The target was a bacterial glycoside hydrolase family 13 domain protein.

Target sequence: MAKKKMETGGKAKSAKNASAKKRVTFFMRAPEAKEVSVAGDFNGWDAKKHPMKLDKTGLWKKIVMVAPGRCEYKFLVDGDWALNPDTEETCTNEFGTENHVLEI

Starting nanobody, numbered sequentially along the chain: EVQLVESGGGLVQPGRSLTLSCAASGFDIRLFDTGWYRQAPGKQRELVAAISSRKTNYADSVKGRFTISRDNAKNSIYLQMNSLRPEDTALYYCAAWDLSTKELYWGQGTQVTVSS

Nothing was measured in the lab, and every structure and outcome here was a computed prediction.

## Step 1: Trp97 and Leu99

In the binder's CDR3, tryptophan 97 was mutated to phenylalanine and leucine 99 to methionine. Trp97 had lain against target Glu94 and Phe95, and Leu99 against target Trp45 and Trp81. The variant was predicted to bind less strongly than the starting design, which was kept. Met99 held the same partners, while Phe97 kept Phe95, lost Glu94 and touched target Met6. Binder Lys55 also met target Leu83. Losing Glu94 may have mattered, but neither mutation was tested alone.

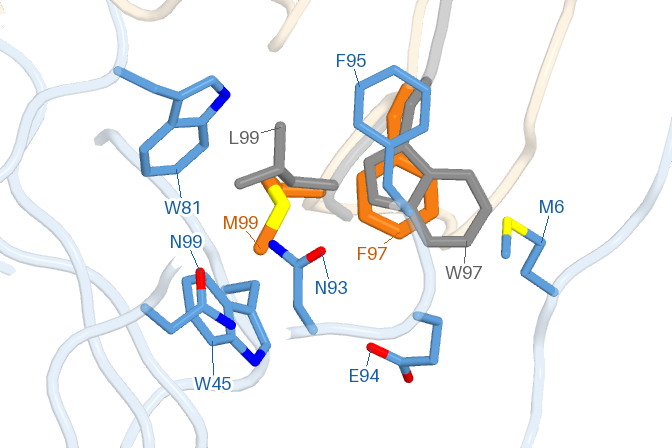
Tryptophan 97 to phenylalanine and leucine 99 to methionine near target Trp45, Trp81, Glu94 and Phe95, with old side chains gray, new ones orange and target residues blue. In every panel, a dashed line is a polar contact in that particular model; only those that persist from model to model count as bonds in the text.

## Step 2: Phe32 and Leu104

Binder phenylalanine 32 went to arginine and leucine 104 to glycine. Phe32 had only grazed target Trp81, whereas Leu104 had rested on target Phe95. Owing to these mutations, the modelled complex weakened, and both were dropped. Arg32 stayed marginal and Gly104 made no lasting contact, though binder Ser53 gained a hydrogen bond to the Trp81 backbone. Stripping hydrophobic cover from Phe95 was a likely cost.

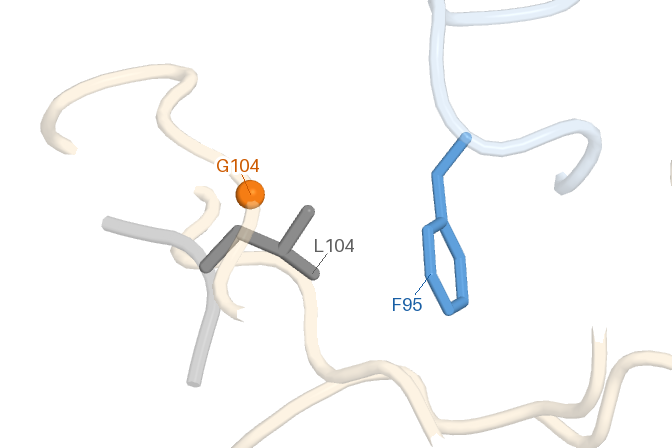
Leucine 104 to glycine beside target Phe95.

## Step 3: Leu31, Trp97 and Ser100

This step changed binder leucine 31 to tyrosine, tryptophan 97 to threonine and serine 100 to histidine. The Leu31 backbone had hydrogen-bonded to target Trp81, Trp97 had covered target Glu94 and Phe95, and Ser100 had brushed target Gly44 and Trp45. The prediction placed the variant far below the starting design. It had no reliable pose, though threonine was plausibly too small to replace an indole ring.

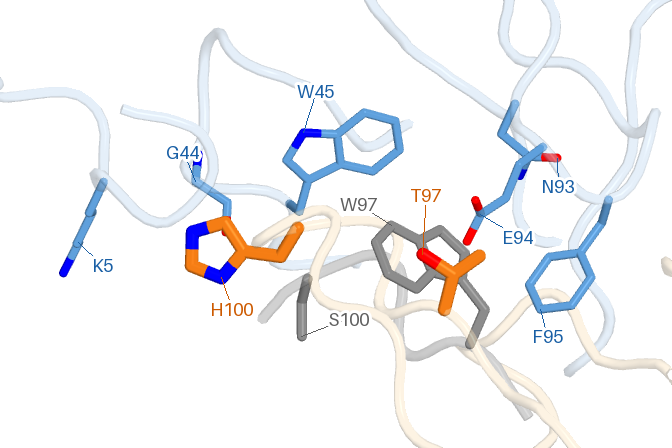
Tryptophan 97 to threonine and serine 100 to histidine near target Trp45, Glu94 and Phe95.

## Step 4: Ala50 and Lys102

Binder alanine 50, which touched target Phe95, went to leucine, and lysine 102, which lay on target Trp45, went to tyrosine. With this pair, predicted binding weakened sharply, and the starting design stayed. The binder could not be placed with confidence. Leucine may have crowded Phe95, although the tyrosine could equally have been responsible.

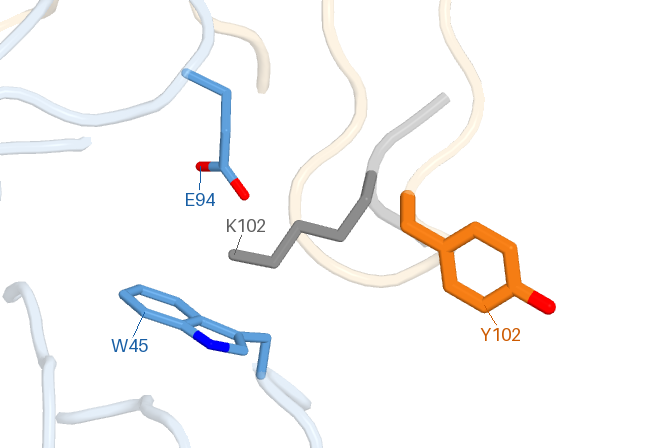
Lysine 102 to tyrosine, laid onto the earlier design's pose, near target Trp45 and Glu94.

## Step 5: Trp97 and Ser100

Next came binder tryptophan 97 to asparagine and serine 100 to methionine. The indole had spanned target Glu94 and Phe95, while the serine had hardly reached target Gly44 and Trp45. The variant was predicted to bind far less strongly than the starting design, and its pose was uncertain. As in step 3, a small polar residue had replaced the ring, suggesting that position 97 needed a broad packing surface.

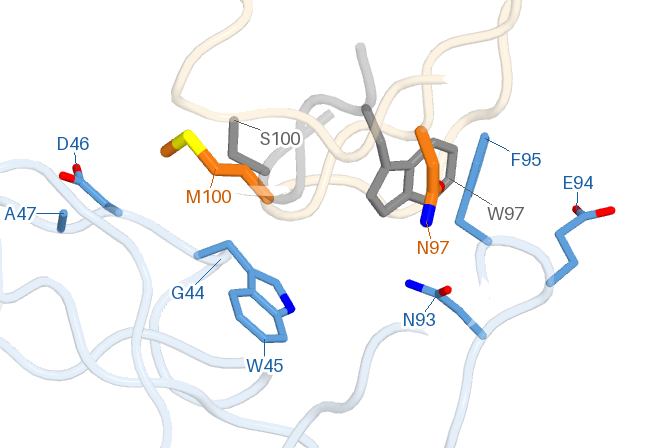
Tryptophan 97 to asparagine and serine 100 to methionine near target Trp45, Glu94 and Phe95.

## Step 6: Arg30 and Lys102

Binder arginine 30, lying against target Asp80, was changed to phenylalanine, and lysine 102, against target Trp45, to methionine. These mutations left the computed complex much weaker, and they were discarded. No trustworthy pose emerged. Both removed a positive charge facing a rather acidic surface, which was one possible explanation.

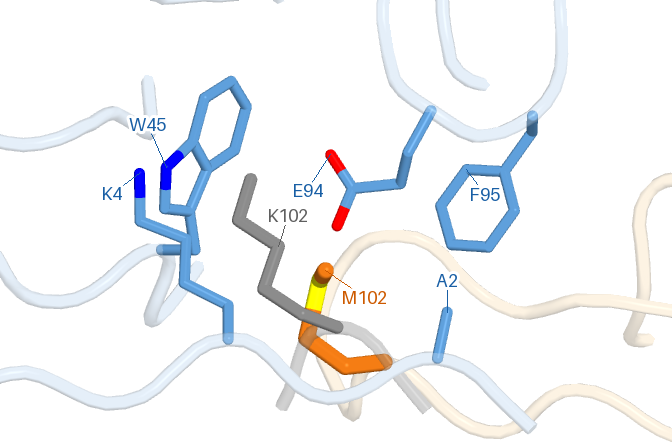
Lysine 102 to methionine near target Trp45, Glu94 and Phe95.

## Step 7: Thr34, Trp97 and Asp98

The binder mutations were threonine 34 to serine, tryptophan 97 to leucine and aspartate 98 to isoleucine. Thr34 had skimmed target Phe95, Trp97 had leaned on both it and Glu94, and Asp98 had no consistent partner. The calculation put the variant below the starting design. Its contacts could not be read reliably. The loss was milder than in the variants with threonine or asparagine at 97, perhaps because leucine preserved some hydrophobic bulk.

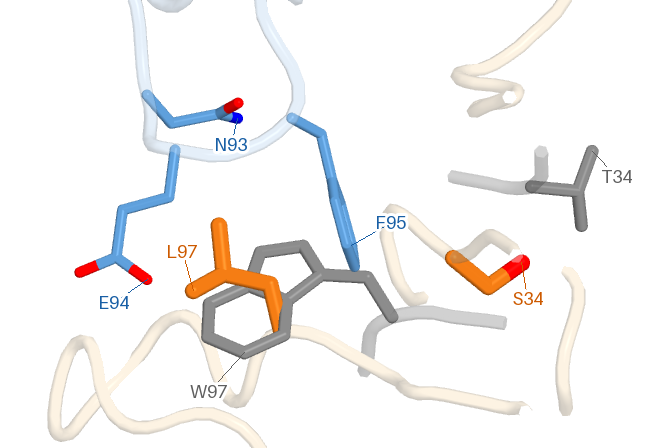
Tryptophan 97 to leucine and threonine 34 to serine near target Asn93, Glu94 and Phe95.

## Step 8: Asp33, Asn57 and Lys102

Binder aspartate 33 went to glutamine, asparagine 57 to tyrosine and lysine 102 to arginine. Asp33 had formed a salt bridge with target Lys74, hydrogen-bonded to target Thr97 and touched target Phe95. Asn57 had hydrogen-bonded to the backbone of target Gly96, and Lys102 had lain on target Trp45. With these mutations, expected binding fell far below that of the starting design. There was no dependable pose, but neutral glutamine could not have kept the salt bridge, which may have been part of the cost.

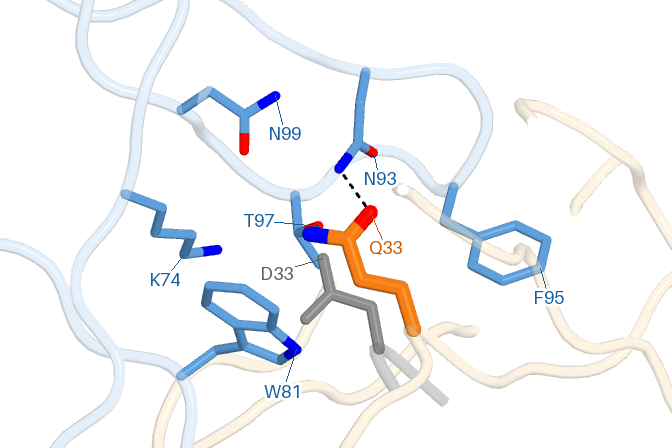
Aspartate 33 to glutamine near target Lys74, Phe95 and Thr97.

## Step 9: Arg30, Ala50 and Lys102

Binder arginine 30, alanine 50 and lysine 102 were each mutated to tyrosine. They had contacted target Asp80, Phe95 and Trp45, respectively. The variant was predicted to bind much less strongly, leaving the starting design in place. Its position on the target was unresolved. It combined two earlier suspects, extra bulk beside Phe95 and lost positive charge, without separating them.

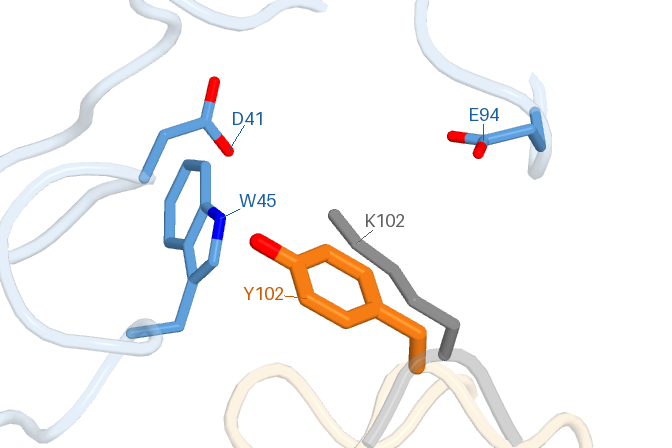
Lysine 102 to tyrosine, superposed on the earlier design's pose, near target Asp41, Trp45 and Glu94.

## Step 10: Thr34, Ser53 and Leu104

This step changed binder threonine 34 to serine, serine 53 to glycine and leucine 104 to isoleucine. Thr34 and Ser53 had made only glancing contact with target Phe95 and Trp81, respectively, while Leu104 had sat against Phe95. Owing to these mutations, the predicted complex strengthened, and this became the best design so far.

Ile104 still covered Phe95, and Ser34 and Gly53 remained peripheral. Elsewhere, binder Arg30 gained a salt bridge to target Asp80, and binder Trp97 reached target Asn93. The small changes may have let the loops settle more closely, though none could be credited individually.

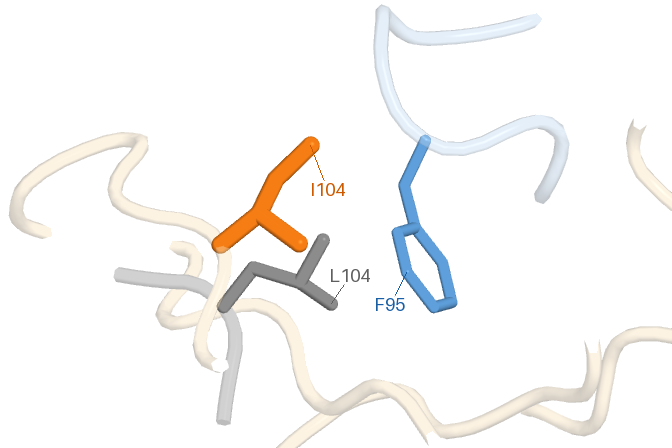
Leucine 104 to isoleucine beside target Phe95.

## Step 11: Ala95 and Lys102

On that new background, binder alanine 95 went to leucine and lysine 102 to histidine. Ala95 had abutted target Phe95, and Lys102 now only brushed target Asp41, Trp45 and Glu94. The prediction ranked the variant far below the best design so far.

Leu95 still touched Phe95, but His102 had no stable contact. Binder Asp33 lost Phe95, binder Leu47 lost target Gly96, and the hydrogen bond from binder Tyr37 moved from the backbone of Phe95 to that of Glu94. It looked as though the larger leucine had displaced the target loop.

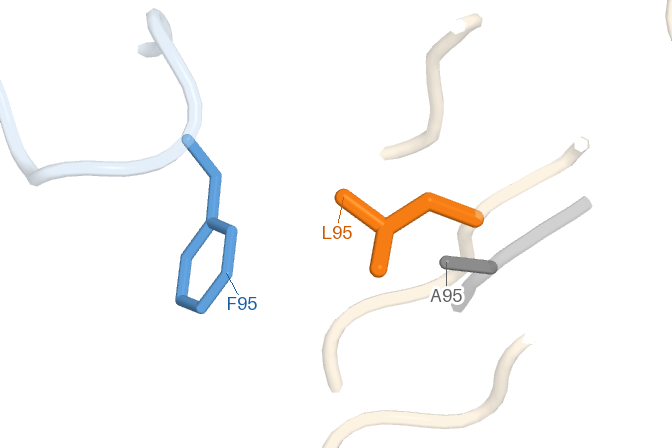
Alanine 95 to leucine beside target Phe95.

## Step 12: Leu31 and Asp33

Binder leucine 31 was mutated to tyrosine and aspartate 33 to threonine. Leu31 had touched target Leu76 and hydrogen-bonded through its backbone to target Trp81, while Asp33 had engaged target Lys74, Phe95 and Thr97. With this pair, modelled binding weakened greatly, and neither was kept. No convincing pose was found. Losing the charge opposite Lys74 was again a plausible cause, but Tyr31 had also appeared in the large loss of step 3.

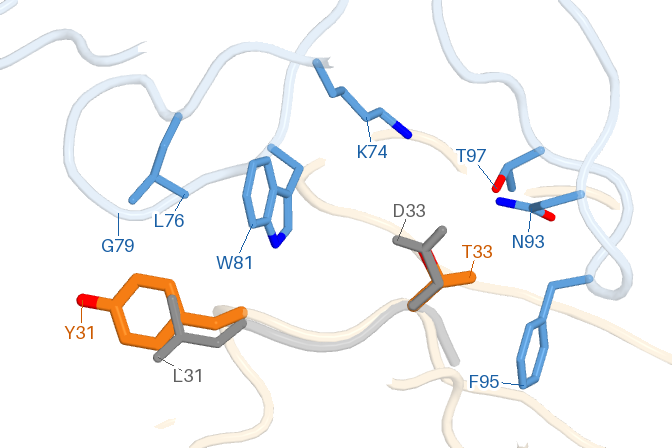
Aspartate 33 to threonine and leucine 31 to tyrosine near target Lys74, Leu76, Trp81 and Thr97.

## Step 13: Trp97 and Ser100

Binder tryptophan 97 went to tyrosine and serine 100 to alanine. By now Trp97 lay across target Asn93, Glu94 and Phe95, and Ser100 rested on target Trp45. The variant was predicted to bind more strongly and became the best design so far.

Both new residues kept those partners, and a salt bridge from binder Arg70 to target Asp80 was lost, so the contacts did not explain the gain. Tyrosine, like tryptophan but unlike phenylalanine, combines a ring with a hydrogen-bond donor, which may have suited this partly polar patch. Alanine may also have been a better neighbor for the Trp45 ring.

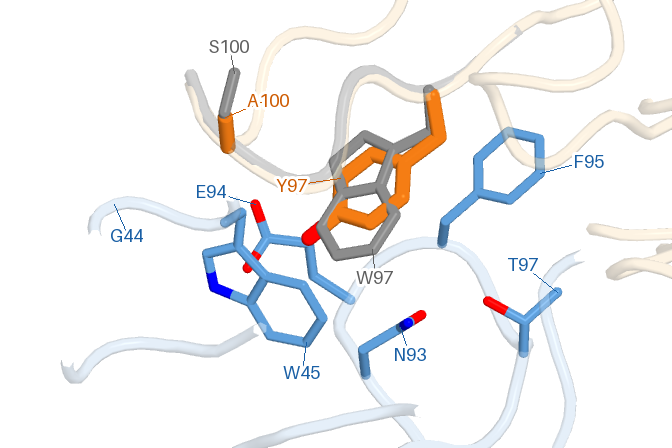
Tryptophan 97 to tyrosine and serine 100 to alanine near target Trp45, Asn93, Glu94 and Phe95.

## Step 14: Gly53 and Tyr97

The binder mutations were glycine 53 to histidine and tyrosine 97 to arginine. Gly53 had just reached target Trp81, and Tyr97 had covered target Asn93 through Phe95. As a result, the computed complex weakened severely, and the step 13 design stayed. The pose was too uncertain to interpret. Loss of the ring at 97 fitted the earlier pattern, and histidine may have been too large for position 53.

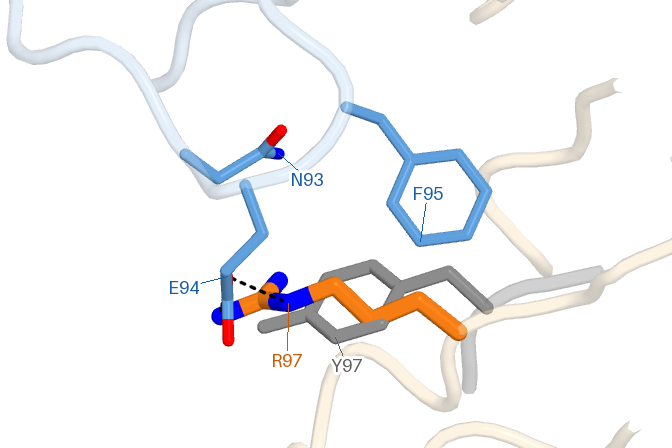
Tyrosine 97 to arginine near target Asn93, Glu94 and Phe95.

## Step 15: Arg30 and Lys55

Binder arginine 30 was changed to glutamine and lysine 55 to arginine. Arg30 had hydrogen-bonded to the backbone of target Asp78, touched target Gly79 and formed a salt bridge with target Asp80. Lys55 had lain on target Leu83. The calculation placed the variant above the best design so far, and both mutations were carried forward.

Gln30 hydrogen-bonded to Asp80 and the Gly79 backbone. Arg55 kept Leu83 and added a salt bridge to target Glu98, while binder Arg54 and Arg70 both paired with Asp80. The charge at 30 thus seemed dispensable when other arginines took over, and the gain may have come from this wider polar network.

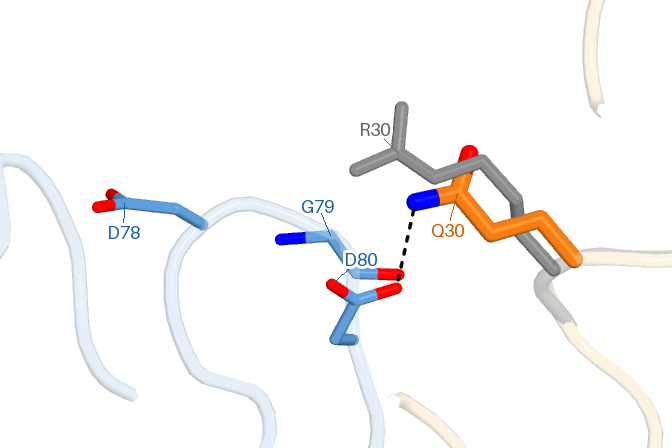
Arginine 30 to glutamine near target Asp78, Gly79 and Asp80.

## Step 16: Gln30 and Tyr97

Binder glutamine 30 went to tyrosine and tyrosine 97 to valine. Gln30 had bonded to target Gly79 and Asp80, and Tyr97 had spanned target Asn93 through Phe95, now with a hydrogen bond to Glu94. With these mutations, predicted binding weakened, and the step 15 design was retained.

Tyr30 still touched Gly79 and bonded through its backbone to target Trp81, but the glutamine's hydrogen bonds were gone. Val97 reached only Phe95. Binder Leu47 and Ala50 came against Phe95, while binder Asp33 left it and binder Tyr37 lost its hydrogen bond there. The repacking apparently did not repay the lost polar contacts.

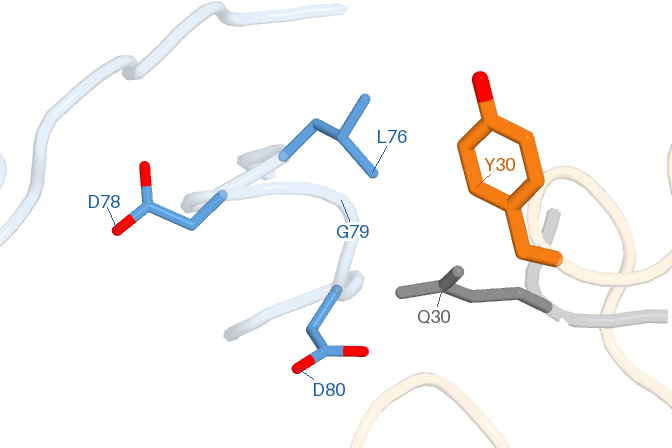
Glutamine 30 to tyrosine near target Leu76, Asp78, Gly79 and Asp80.

## Step 17: Leu31, Ser52 and Ala96

This step changed binder leucine 31 to glutamine, serine 52 to isoleucine and alanine 96 to glutamine. The Leu31 backbone had bonded to target Trp81, Ser52 had hydrogen-bonded to target Lys74 and touched target Thr97, and Ala96 had grazed target Phe95. The variant was expected to bind far less strongly and was set aside.

Gln31 kept the backbone bond, and Gln96 made no persistent contact. Ile52 stayed on Thr97 but could not bond to Lys74. Replacing a hydroxyl with hydrocarbon beside that charge was probably costly, although the glutamines may have contributed.

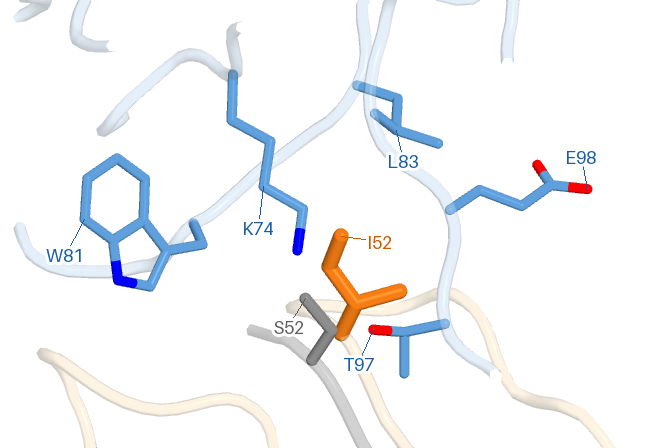
Serine 52 to isoleucine near target Lys74, Trp81 and Thr97.

## Step 18: Gly53 and Ile104

Binder glycine 53 went to leucine, and isoleucine 104 back to leucine. Gly53 had lightly touched target Asp80 and Trp81, and Ile104 had rested on target Phe95. Owing to this pair, the modelled complex became much weaker, and neither mutation was kept. The binder had no well-defined pose. Since the starting design had accommodated Leu104, crowding at 53 was the likelier cause, consistent with step 14.

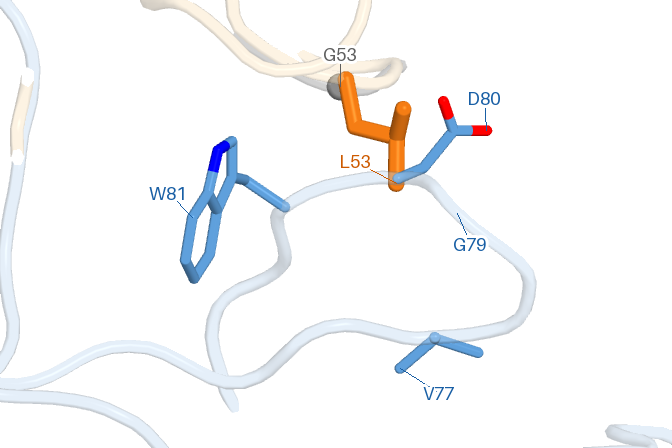
Glycine 53 to leucine, laid onto the earlier design's pose, near target Gly79, Asp80 and Trp81.

## What the predictions favored

The best design overall came from step 15 and was predicted to bind far better than the start, with a confidently modelled interface. Its new residues were Gln30, Ser34, Gly53, Arg55, Tyr97, Ala100 and Ile104.

Final sequence: EVQLVESGGGLVQPGRSLTLSCAASGFDIQLFDSGWYRQAPGKQRELVAAISGRRTNYADSVKGRFTISRDNAKNSIYLQMNSLRPEDTALYYCAAYDLATKEIYWGQGTQVTVSS

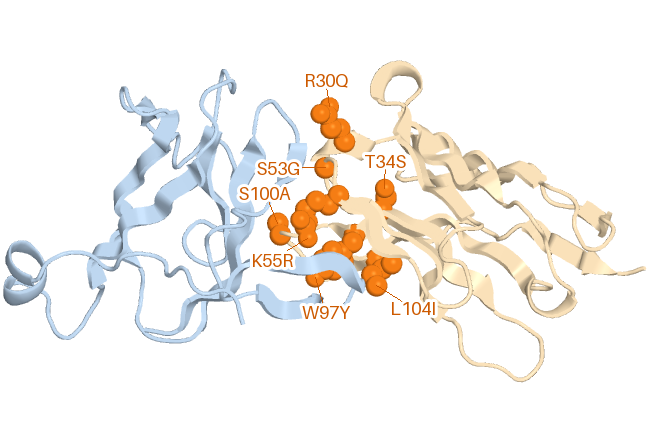
The whole final complex, with the target pale blue, the binder pale orange and the side chains that differ from the start as orange spheres.

The predictions favored a binder that fitted closely around target Phe95, using Tyr37 to hydrogen-bond to its backbone, a small residue at 95 and an aliphatic one at 104. At binder position 97 they favored an aromatic ring with a polar group, able to extend over target Asn93 and Glu94. Binder Leu99 and Ala100 supplied nonpolar cover for target Trp45, and binder Leu99 and the Leu31 backbone held target Trp81.

Around that center, they favored matched polar partners. Target Lys74 was met by an acid at binder position 33 and a small hydroxyl at 52, and binder amides at 30 and 57 bonded to the backbone of target Gly79 and Gly96. The target's acids were paired with basic binder residues: Asp80 with Arg54 and Arg70, Glu98 with Arg55, and Asp41 with Lys102.

The changes to avoid, on these predictions, were added bulk at binder positions 50, 53 or 95, loss of the ring at 97 or the side chain at 104, and removal of either partner of target Lys74. Every variant that replaced binder Lys102 also fared poorly, even with arginine there. Because mutations always came in groups, each of these preferences remained an inference.